# Tuning a nanobody against the flagellar chaperone FlgN

The target is the flagellar export chaperone FlgN from Alteromonadaceae: MSDMRDALNQQQQQLKQLSLVLENELALISARNADALMKLLEDKESLLNDIAEQDRLIARLYPAQEDKHAFEDDIQLIDKLLEECRYRTDINQKAVEQGQLRLAHLRNMIVESRAKESMTYDKTGQTHSGNKGKGISA

The starting nanobody, numbered sequentially along its chain: EVQLVESGGGLVQAGGSLGLSCSASGLTVSEYYMGWYRQAPGKQREFVARILSIGVPRYADTVKGRFTISRDNAKNTVYLQMNSLKPEDTAVYYCSSYRGIDGDYWGQGTLVTVSS

In silico complex, binder last:
């Protein structure tokens, strides 16, 4: 019981850390600070390796638990944190594509979308069309 | 090179069932957060189901009780069984993976059309 709870709590903290790293990544993309960004990406890789190790530990502990319902809230929080991290990753990728002049606009979208508000504002000028030589003929 | 290939989409009557599969190569499905998302015409992509690396399934509220995600580690494949389908389930369904280092991986999608 306590080993499983501790393992889930550690993963929650690691995912919270990842969310903060992803937020800082966006700020460093905006600042064009290549040295700081490269160091942050090293920290990100290390954190992701730690998360993978924690996943393996949890996977070994979870099947043997007699009362799996006791962990439902912990797992739900992990699931929510995972979705937040995926969303921040998507925003960072779009910030690279759209240039740094739009970073303030993207930050506002992050705030709105945590309530599952639509990201329905137009992406009309920033679609996949710039993907290499195909754009010559289109 | 990571590749996710969805299959099993098609046309089905409301109330019917349809099974989707996602065959993965270049990654091991048990080491990733594998899931299904869907995008209806004119709408944003939305979460449908996820299977955590520990094998625990999670579902969007709109599909709980009707959809079941599962994983076959030996075949490196993730499944989505969709029962009691409704017209609002009509969408392109995407298989996805996430671990952070490599970013998101997405399949090309499989169309599910539910007619009344």
């Amino acid at each position: 019981m306590s080993d499983m709870r501790d393992a889930l709590n550690q993963q929650q903290q690691q995912l919270k850390q990842l969310s903060l790293v992803l937020e800082n990544e966006l700020a460093l993309i905006s600042a064009r600070n290549a040295d700081a960004l490269m160091k942050l990406l090293e920290d990100k890789e290390s954190l992701l390796n730690d998360i993978a190790e924690q996943d393996r530990l949890i996977a070994r502990l979870y099947p043997a638990q007699e009362d799996k319902h006791a962990f439902e809230d912990d797992i739900q929080l992990i699931d929510k944190l995972l979705e937040e991290c995926r969303y921040r990753t998507d925003i960072n990728q779009k910030a690279v594509e759209q240039g740094q002049l739009r970073l303030a606009h993207l930050r506002n979208m992050i705030v709105e979308s945590r309530a599952k508000e639509s990201m329905t504002y137009d992406k009309t000028g920033q679609t996949h069309s710039g993907n290499k030589g195909k754009g010559i003929s289109a | 090179e990571v590749q996710l290939v969805e299959s099993g989409g098609g046309l089905v009557q409301a109330g019917g069932s349809l099974g989707l599969s996602c065959s993965a190569s270049g990654l091991t499905v048990s080491e990733y957060y594998m899931g299904w998302y869907r995008q209806a015409p004119g709408k944003q992509r939305e979460f449908v189901a996820r299977i955590l690396s520990i094998g625990v399934p999670r579902y969007a509220d709109t599909v709980k009780g009707r959809f079941t995600i599962s994983r076959d580690n030996a075949k490196n494949t993730v499944y989505l069984q969709m029962n009691s389908l409704k017209p609002e389930d009509t969408a392109v369904y995407y298989c996805s993976s996430y671990r952070g280092i490599d970013g998101d991986y997405w399949g090309q999608g499989t169309l599910v059309t539910v007619s009344s």

Every structure and every effect on binding described here is a computer prediction rather than a measurement.

## Step 1: Asp104Asn

Does Asp104Asn in CDR3 enhance the nanobody's binding to FlgN?

Result: Yes, predicted binding is far better, and this variant becomes the incumbent, the best design so far.

Asp104 forms a salt bridge with the target's Arg86. Asparagine instead packs against Arg86 and hydrogen bonds to its backbone, while its own backbone bonds to FlgN's Gln93. Elsewhere, the binder's Val56 loses contact with the target's Ile75. Giving up a salt bridge sounds costly, but FlgN's acidic Asp90 is also nearby. A neutral amide may avoid repulsion there, and unlike aspartate, it can donate a hydrogen bond.

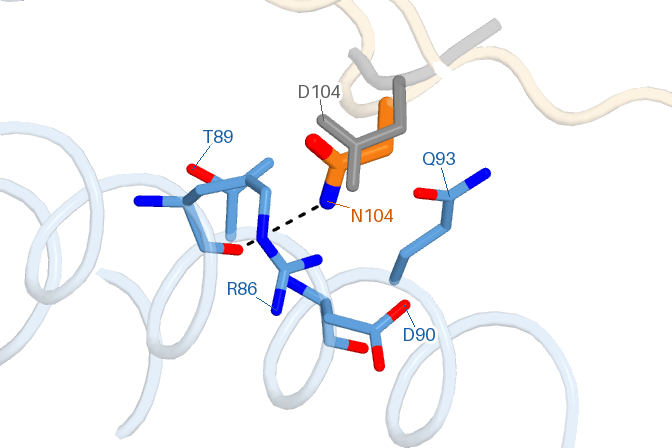
Asp104Asn beside FlgN's Arg86, Thr89, Asp90 and Gln93, with the old side chain gray, the new one orange and the target's residues blue. The close-ups each come from a single predicted structure, whose polar contacts are dashed; the text follows the consensus of the predictions, so the two can differ.

## Step 2: Arg50Tyr

Briefly: Arg50Tyr in CDR2 and binding?

Result: It is predicted to impair binding severely, so the incumbent stays.

Arg50 forms salt bridges with the target's Asp79 and Glu83. With tyrosine in its place, the nanobody has no reliably predicted position on FlgN. A neutral ring probably cannot substitute for a positive charge facing this acidic patch.

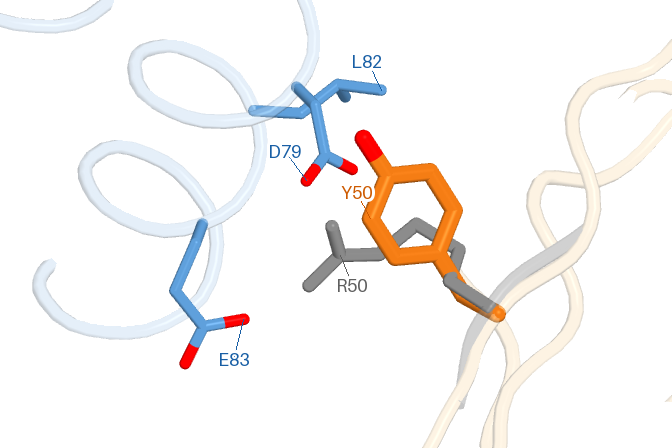
Arg50Tyr laid onto the earlier design's pose, with FlgN's Asp79, Leu82 and Glu83.

## Step 3: Tyr98Gln

Is Tyr98Gln in CDR3 expected to be affinity-enhancing or affinity-reducing?

Result: It is expected to be strongly reducing, and Tyr98 is retained.

Tyr98 lies against the target's Leu82, Cys85, Arg86 and Thr89, and hydrogen bonds to Thr89. Glutamine still touches Leu82 and Arg86 and bonds to the Leu82 backbone, but it loses Cys85 and Thr89. The binder's Asn104 picks up some packing on Thr89. A slim, polar side chain seems a poor substitute for a broad ring on this stretch of helix.

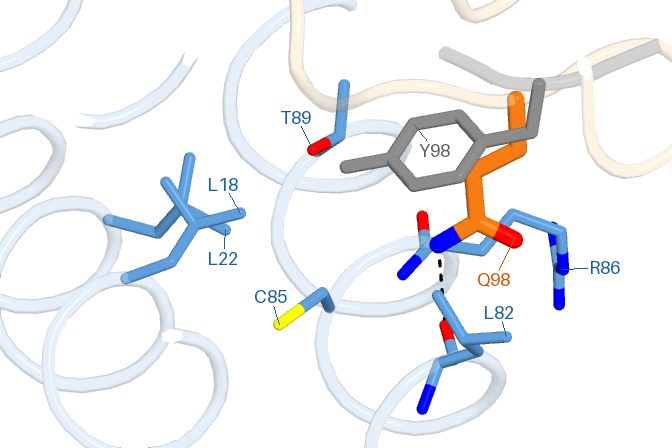
Tyr98Gln with FlgN's Leu18, Leu22, Leu82, Cys85, Arg86 and Thr89.

## Step 4: Leu52Ser

Quick sanity check on Leu52Ser in CDR2: gain, loss, or wash?

Result: A large predicted loss. The incumbent is unchanged.

Leu52 only grazes the target's Ile75, Asp79 and Leu82, yet the serine variant yields no trustworthy model of the complex. Such light contacts do not explain so big an effect. Leucine may support the shape of CDR2 or shield neighboring interactions from water.

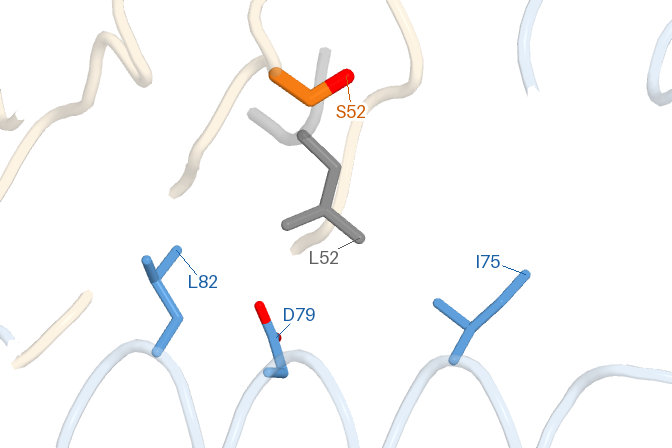
Leu52Ser with FlgN's Ile75, Asp79 and Leu82.

## Step 5: Gly103Ser

How does Gly103Ser in CDR3 look for binding?

Result: Poor. Modelled binding deteriorates, and glycine stays.

Both residues merely brush the target's Thr89 and Gln93, so the contacts offer no explanation. Glycine can adopt backbone angles that strain other amino acids, and the loop may need that freedom next to the binder's Asn104.

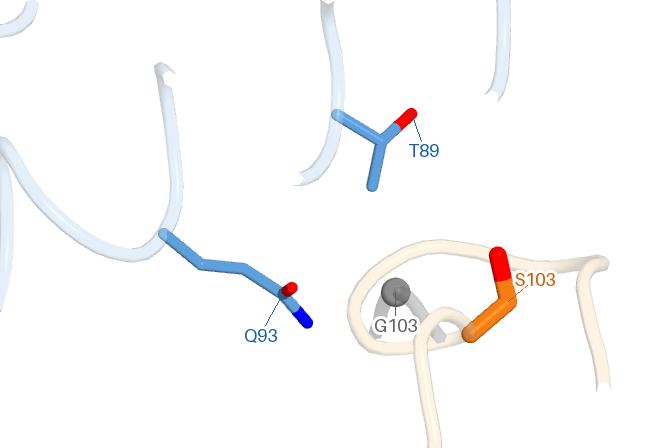
Gly103Ser with FlgN's Thr89 and Gln93.

## Step 6: Arg58Thr

Does the Arg58Thr variant, in CDR2, enhance binding to the target?

Result: No, predicted binding is essentially unaltered, and the incumbent keeps its place.

Arg58 forms a salt bridge with the target's Glu72 and rests against Ile75 and Asp79. The shorter threonine contacts only Asp79, where it adds a hydrogen bond. The backbone bond from the binder's Asn104 to FlgN's Gln93 also disappears. Either the new bond offsets these losses or the Glu72 salt bridge contributes little to begin with.

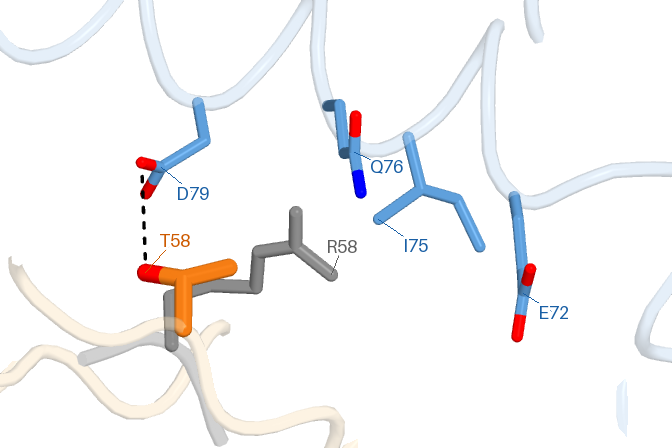
Arg58Thr with FlgN's Glu72, Ile75, Gln76 and Asp79.

## Step 7: Tyr98Trp

Briefly: Tyr98Trp in CDR3 and binding?

Result: No appreciable effect is predicted, so tyrosine carries forward.

Tryptophan preserves tyrosine's packing on the target's Leu82, Cys85, Arg86 and Thr89, along with the hydrogen bond to Thr89. It also reaches FlgN's Leu18, and the binder's Arg58 gains a salt bridge with the target's Asp79, though these additions bring no clear benefit. Both side chains combine a large aromatic surface with a hydrogen bond donor, which plausibly makes them interchangeable here.

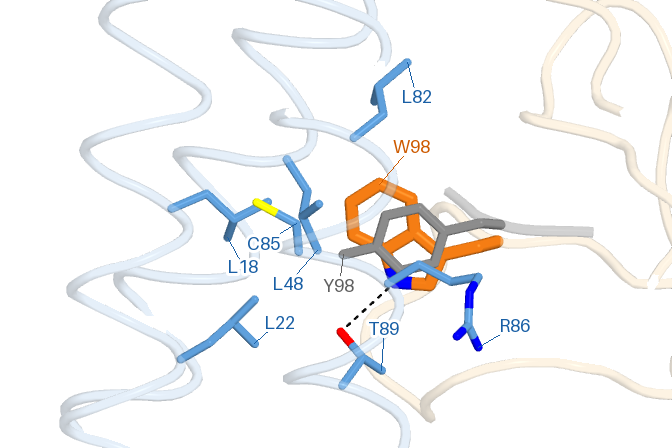
Tyr98Trp with FlgN's Leu18, Leu22, Leu48, Leu82, Cys85, Arg86 and Thr89.

## Step 8: Ile54Leu

Is Ile54Leu in CDR2 expected to raise or lower affinity?

Result: It is expected to do neither, and isoleucine remains.

Both side chains nestle against the target's Ile58, Ala59 and Tyr62. They are hydrophobic isomers that differ only in where they branch, and this nonpolar patch appears to accept either shape.

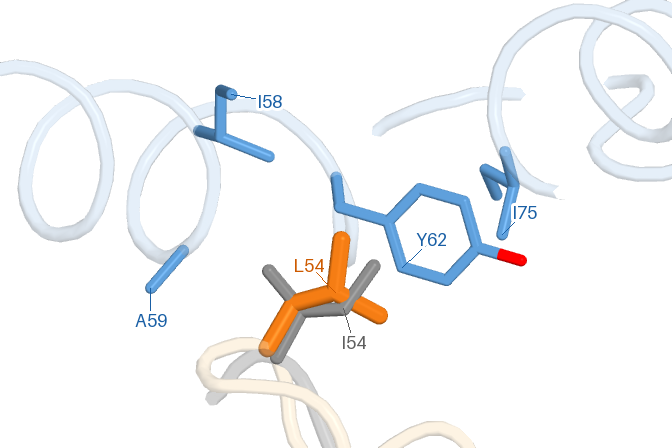
Ile54Leu with FlgN's Ile58, Ala59, Tyr62 and Ile75.

## Step 9: Tyr98Leu

Quick sanity check on Tyr98Leu in CDR3: gain, loss, or wash?

Result: A predicted loss, so the replacement is dropped.

Leucine still packs against the target's Cys85, Arg86 and Thr89, but lacks tyrosine's contact with Leu82 and its hydrogen bond to Thr89. Other binder residues adjust. Tyr33 and the Gly100 backbone gain hydrogen bonds to FlgN's Gln11 and Lys44, respectively, and Asn104 meets Thr89. Meanwhile, the binder's Ile101 and Trp106 lose their packing on the target's Leu48 and Arg86.

The setback is milder than with glutamine, suggesting that hydrophobic bulk does part of tyrosine's job.

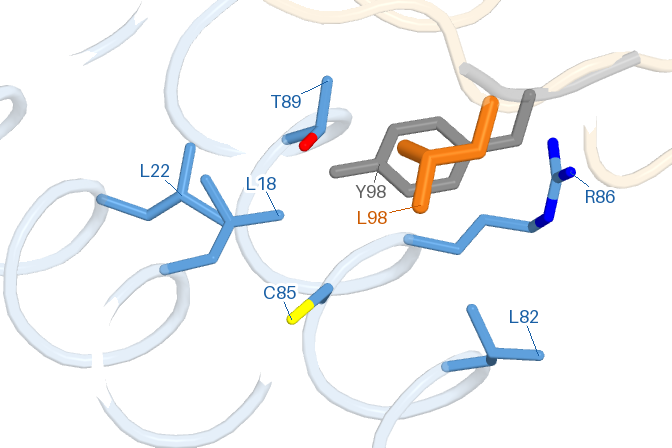
Tyr98Leu with FlgN's Leu18, Leu22, Leu82, Cys85, Arg86 and Thr89.

## Step 10: Tyr98His

How does Tyr98His in CDR3 look for binding?

Result: Very poor. Predicted binding falls sharply, and the incumbent holds.

Where tyrosine spans the target's Leu82, Cys85, Arg86 and Thr89, histidine makes only a glancing contact with Leu82. The nanobody shifts on the target, and its Arg58 gains a salt bridge with FlgN's Asp79. Aromaticity alone seems insufficient, probably because histidine's ring is too small and polar to cover this surface.

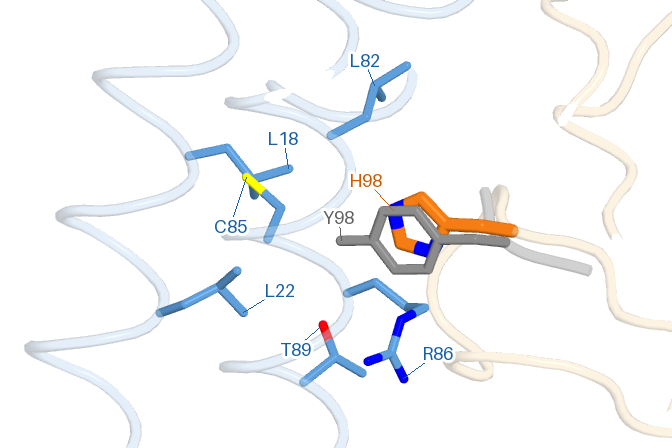
Tyr98His with FlgN's Leu18, Leu22, Leu82, Cys85, Arg86 and Thr89.

## Step 11: Arg50Leu

Does Arg50Leu in CDR2 enhance binding to FlgN?

Result: No, it greatly reduces predicted binding. Arginine stays.

Leucine cannot form arginine's salt bridges with the target's Asp79 and Glu83, and the variant cannot be placed on FlgN with confidence. An aromatic and an aliphatic replacement give the same outcome, which points to the lost charge as the likely cause.

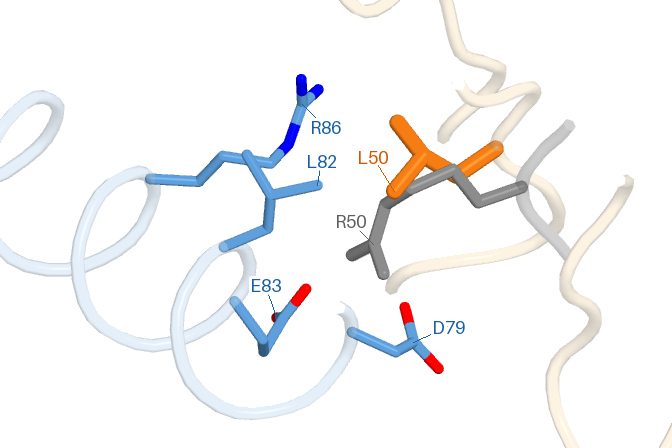
Arg50Leu with FlgN's Asp79, Leu82, Glu83 and Arg86.

## Step 12: Tyr98Arg

Briefly: Tyr98Arg in CDR3 and binding?

Result: It impairs predicted binding badly and is set aside.

No dependable binding geometry emerges, so there are no new contacts to compare with tyrosine's. Arginine is long and can donate hydrogen bonds, but it would bring a positive charge next to the target's Arg86 and nonpolar Leu82. Repulsion and the cost of burying that charge may both contribute.

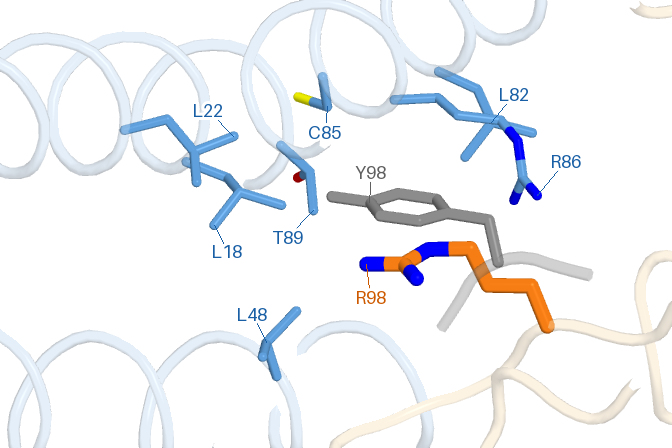
Tyr98Arg with FlgN's Leu18, Leu22, Leu48, Leu82, Cys85, Arg86 and Thr89.

## Step 13: Tyr98Asp

Is Tyr98Asp in CDR3 expected to be affinity-enhancing or affinity-reducing?

Result: It is expected to reduce affinity by a wide margin. The incumbent keeps Tyr98.

Aspartate forms a salt bridge with the target's Arg86, but gives up all of tyrosine's packing and its bond to Thr89. The nanobody moves, its framework Tyr37 losing both a hydrogen bond and packing with FlgN's Glu83, and its Ile101 leaving FlgN's Glu45. The binder's Arg58 gains a salt bridge with the target's Asp79. With either charge faring poorly at position 98, covering the surface appears to matter more than pairing with Arg86.

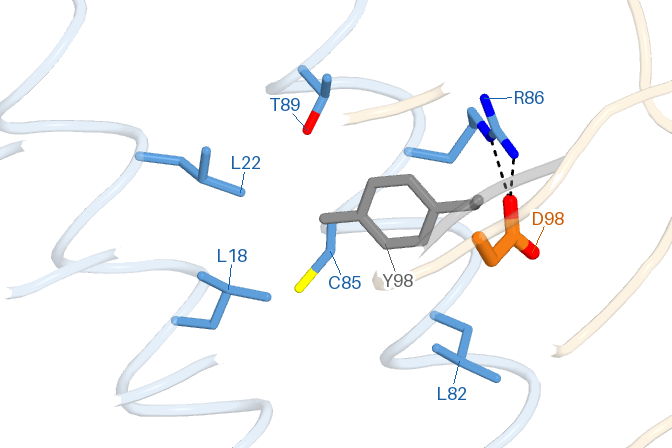
Tyr98Asp with FlgN's Leu18, Leu22, Leu82, Cys85, Arg86 and Thr89.

## Step 14: Ser53Arg

Quick sanity check on Ser53Arg in CDR2: gain, loss, or wash?

Result: A predicted gain. The new incumbent carries Arg53 alongside Asn104.

Ser53 touches and hydrogen bonds to the target's Asp55. Arginine turns that bond into a salt bridge and extends the packing to FlgN's Ala52. The binder's Ile54 trades contact with the target's Tyr62 for Asp55, and its Ile101 loses Glu45. Complementary charge and a longer side chain to lay along the helix probably account for the improvement.

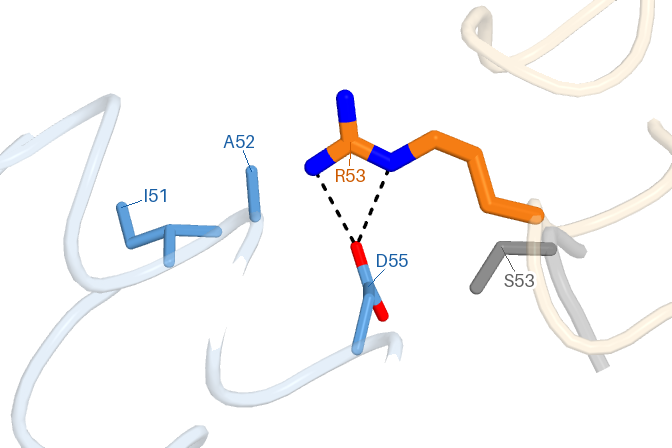
Ser53Arg with FlgN's Ile51, Ala52 and Asp55.

## Step 15: Asn104His

How does Asn104His in CDR3 look for binding?

Result: Poor. Computed binding weakens, and asparagine is kept.

Like asparagine, histidine packs against the target's Arg86 and keeps the backbone bond to Gln93. It hydrogen bonds to Arg86 and Asp90, but the bond to the Arg86 backbone is gone. The binder's Ile54 also slips away from FlgN's Asp55. The compact amide may simply fit better, with its bond to the target's backbone worth more than the ring's alternatives.

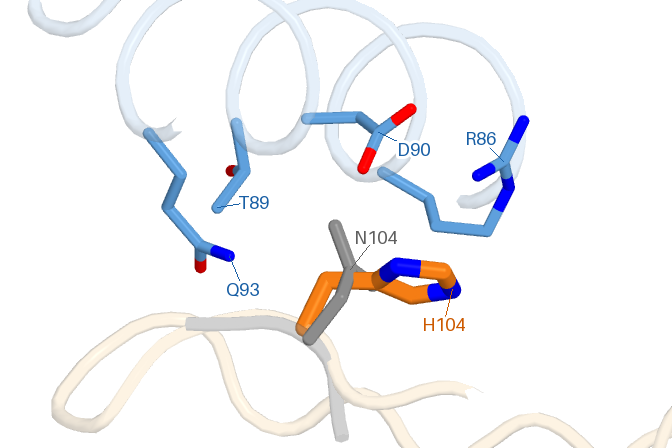
Asn104His with FlgN's Arg86, Thr89, Asp90 and Gln93.

## The final design

The best design is Ser53Arg/Asp104Asn, which has a confidently modelled interface and is predicted to bind far better than the starting nanobody.

Its sequence: EVQLVESGGGLVQAGGSLGLSCSASGLTVSEYYMGWYRQAPGKQREFVARILRIGVPRYADTVKGRFTISRDNAKNTVYLQMNSLKPEDTAVYYCSSYRGIDGNYWGQGTLVTVSS

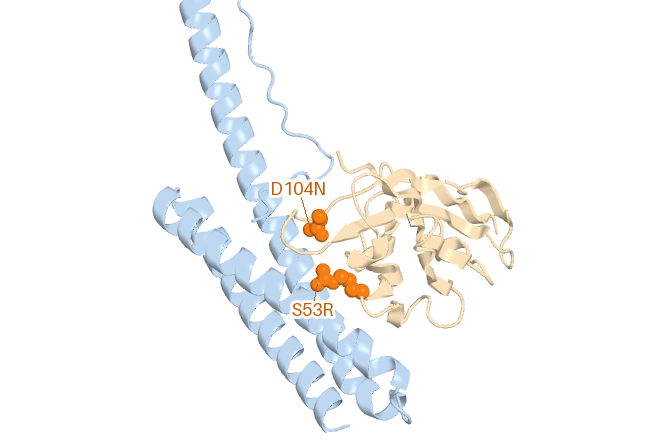
The final complex, with FlgN pale blue, the nanobody pale orange and the side chains changed by Ser53Arg/Asp104Asn as orange spheres.

## What FlgN wants from a binder

The predictions favor positive charge facing the target's acidic residues: binder Arg50 against Asp79 and Glu83, and binder Arg53 against Asp55. Along FlgN's Leu82, Cys85, Arg86 and Thr89, they favor a large aromatic residue that can hydrogen bond, either tyrosine or tryptophan at binder position 98. Position 104 does best with a compact, neutral amide that reaches the target's Arg86 backbone.

The binder's Tyr33, Tyr37, Ile101 and Trp106 complete the modelled interface, with Val56, though none is tested by replacement. There is some latitude at position 54, which accepts isoleucine or leucine, and at position 58, which accepts arginine or threonine.

The predictions argue against hydrophobic replacements for Arg50, smaller or charged residues at position 98, and aspartate or histidine at position 104. They also favor keeping the binder's Leu52 and Gly103, where serine is costly even though neither makes much contact with FlgN.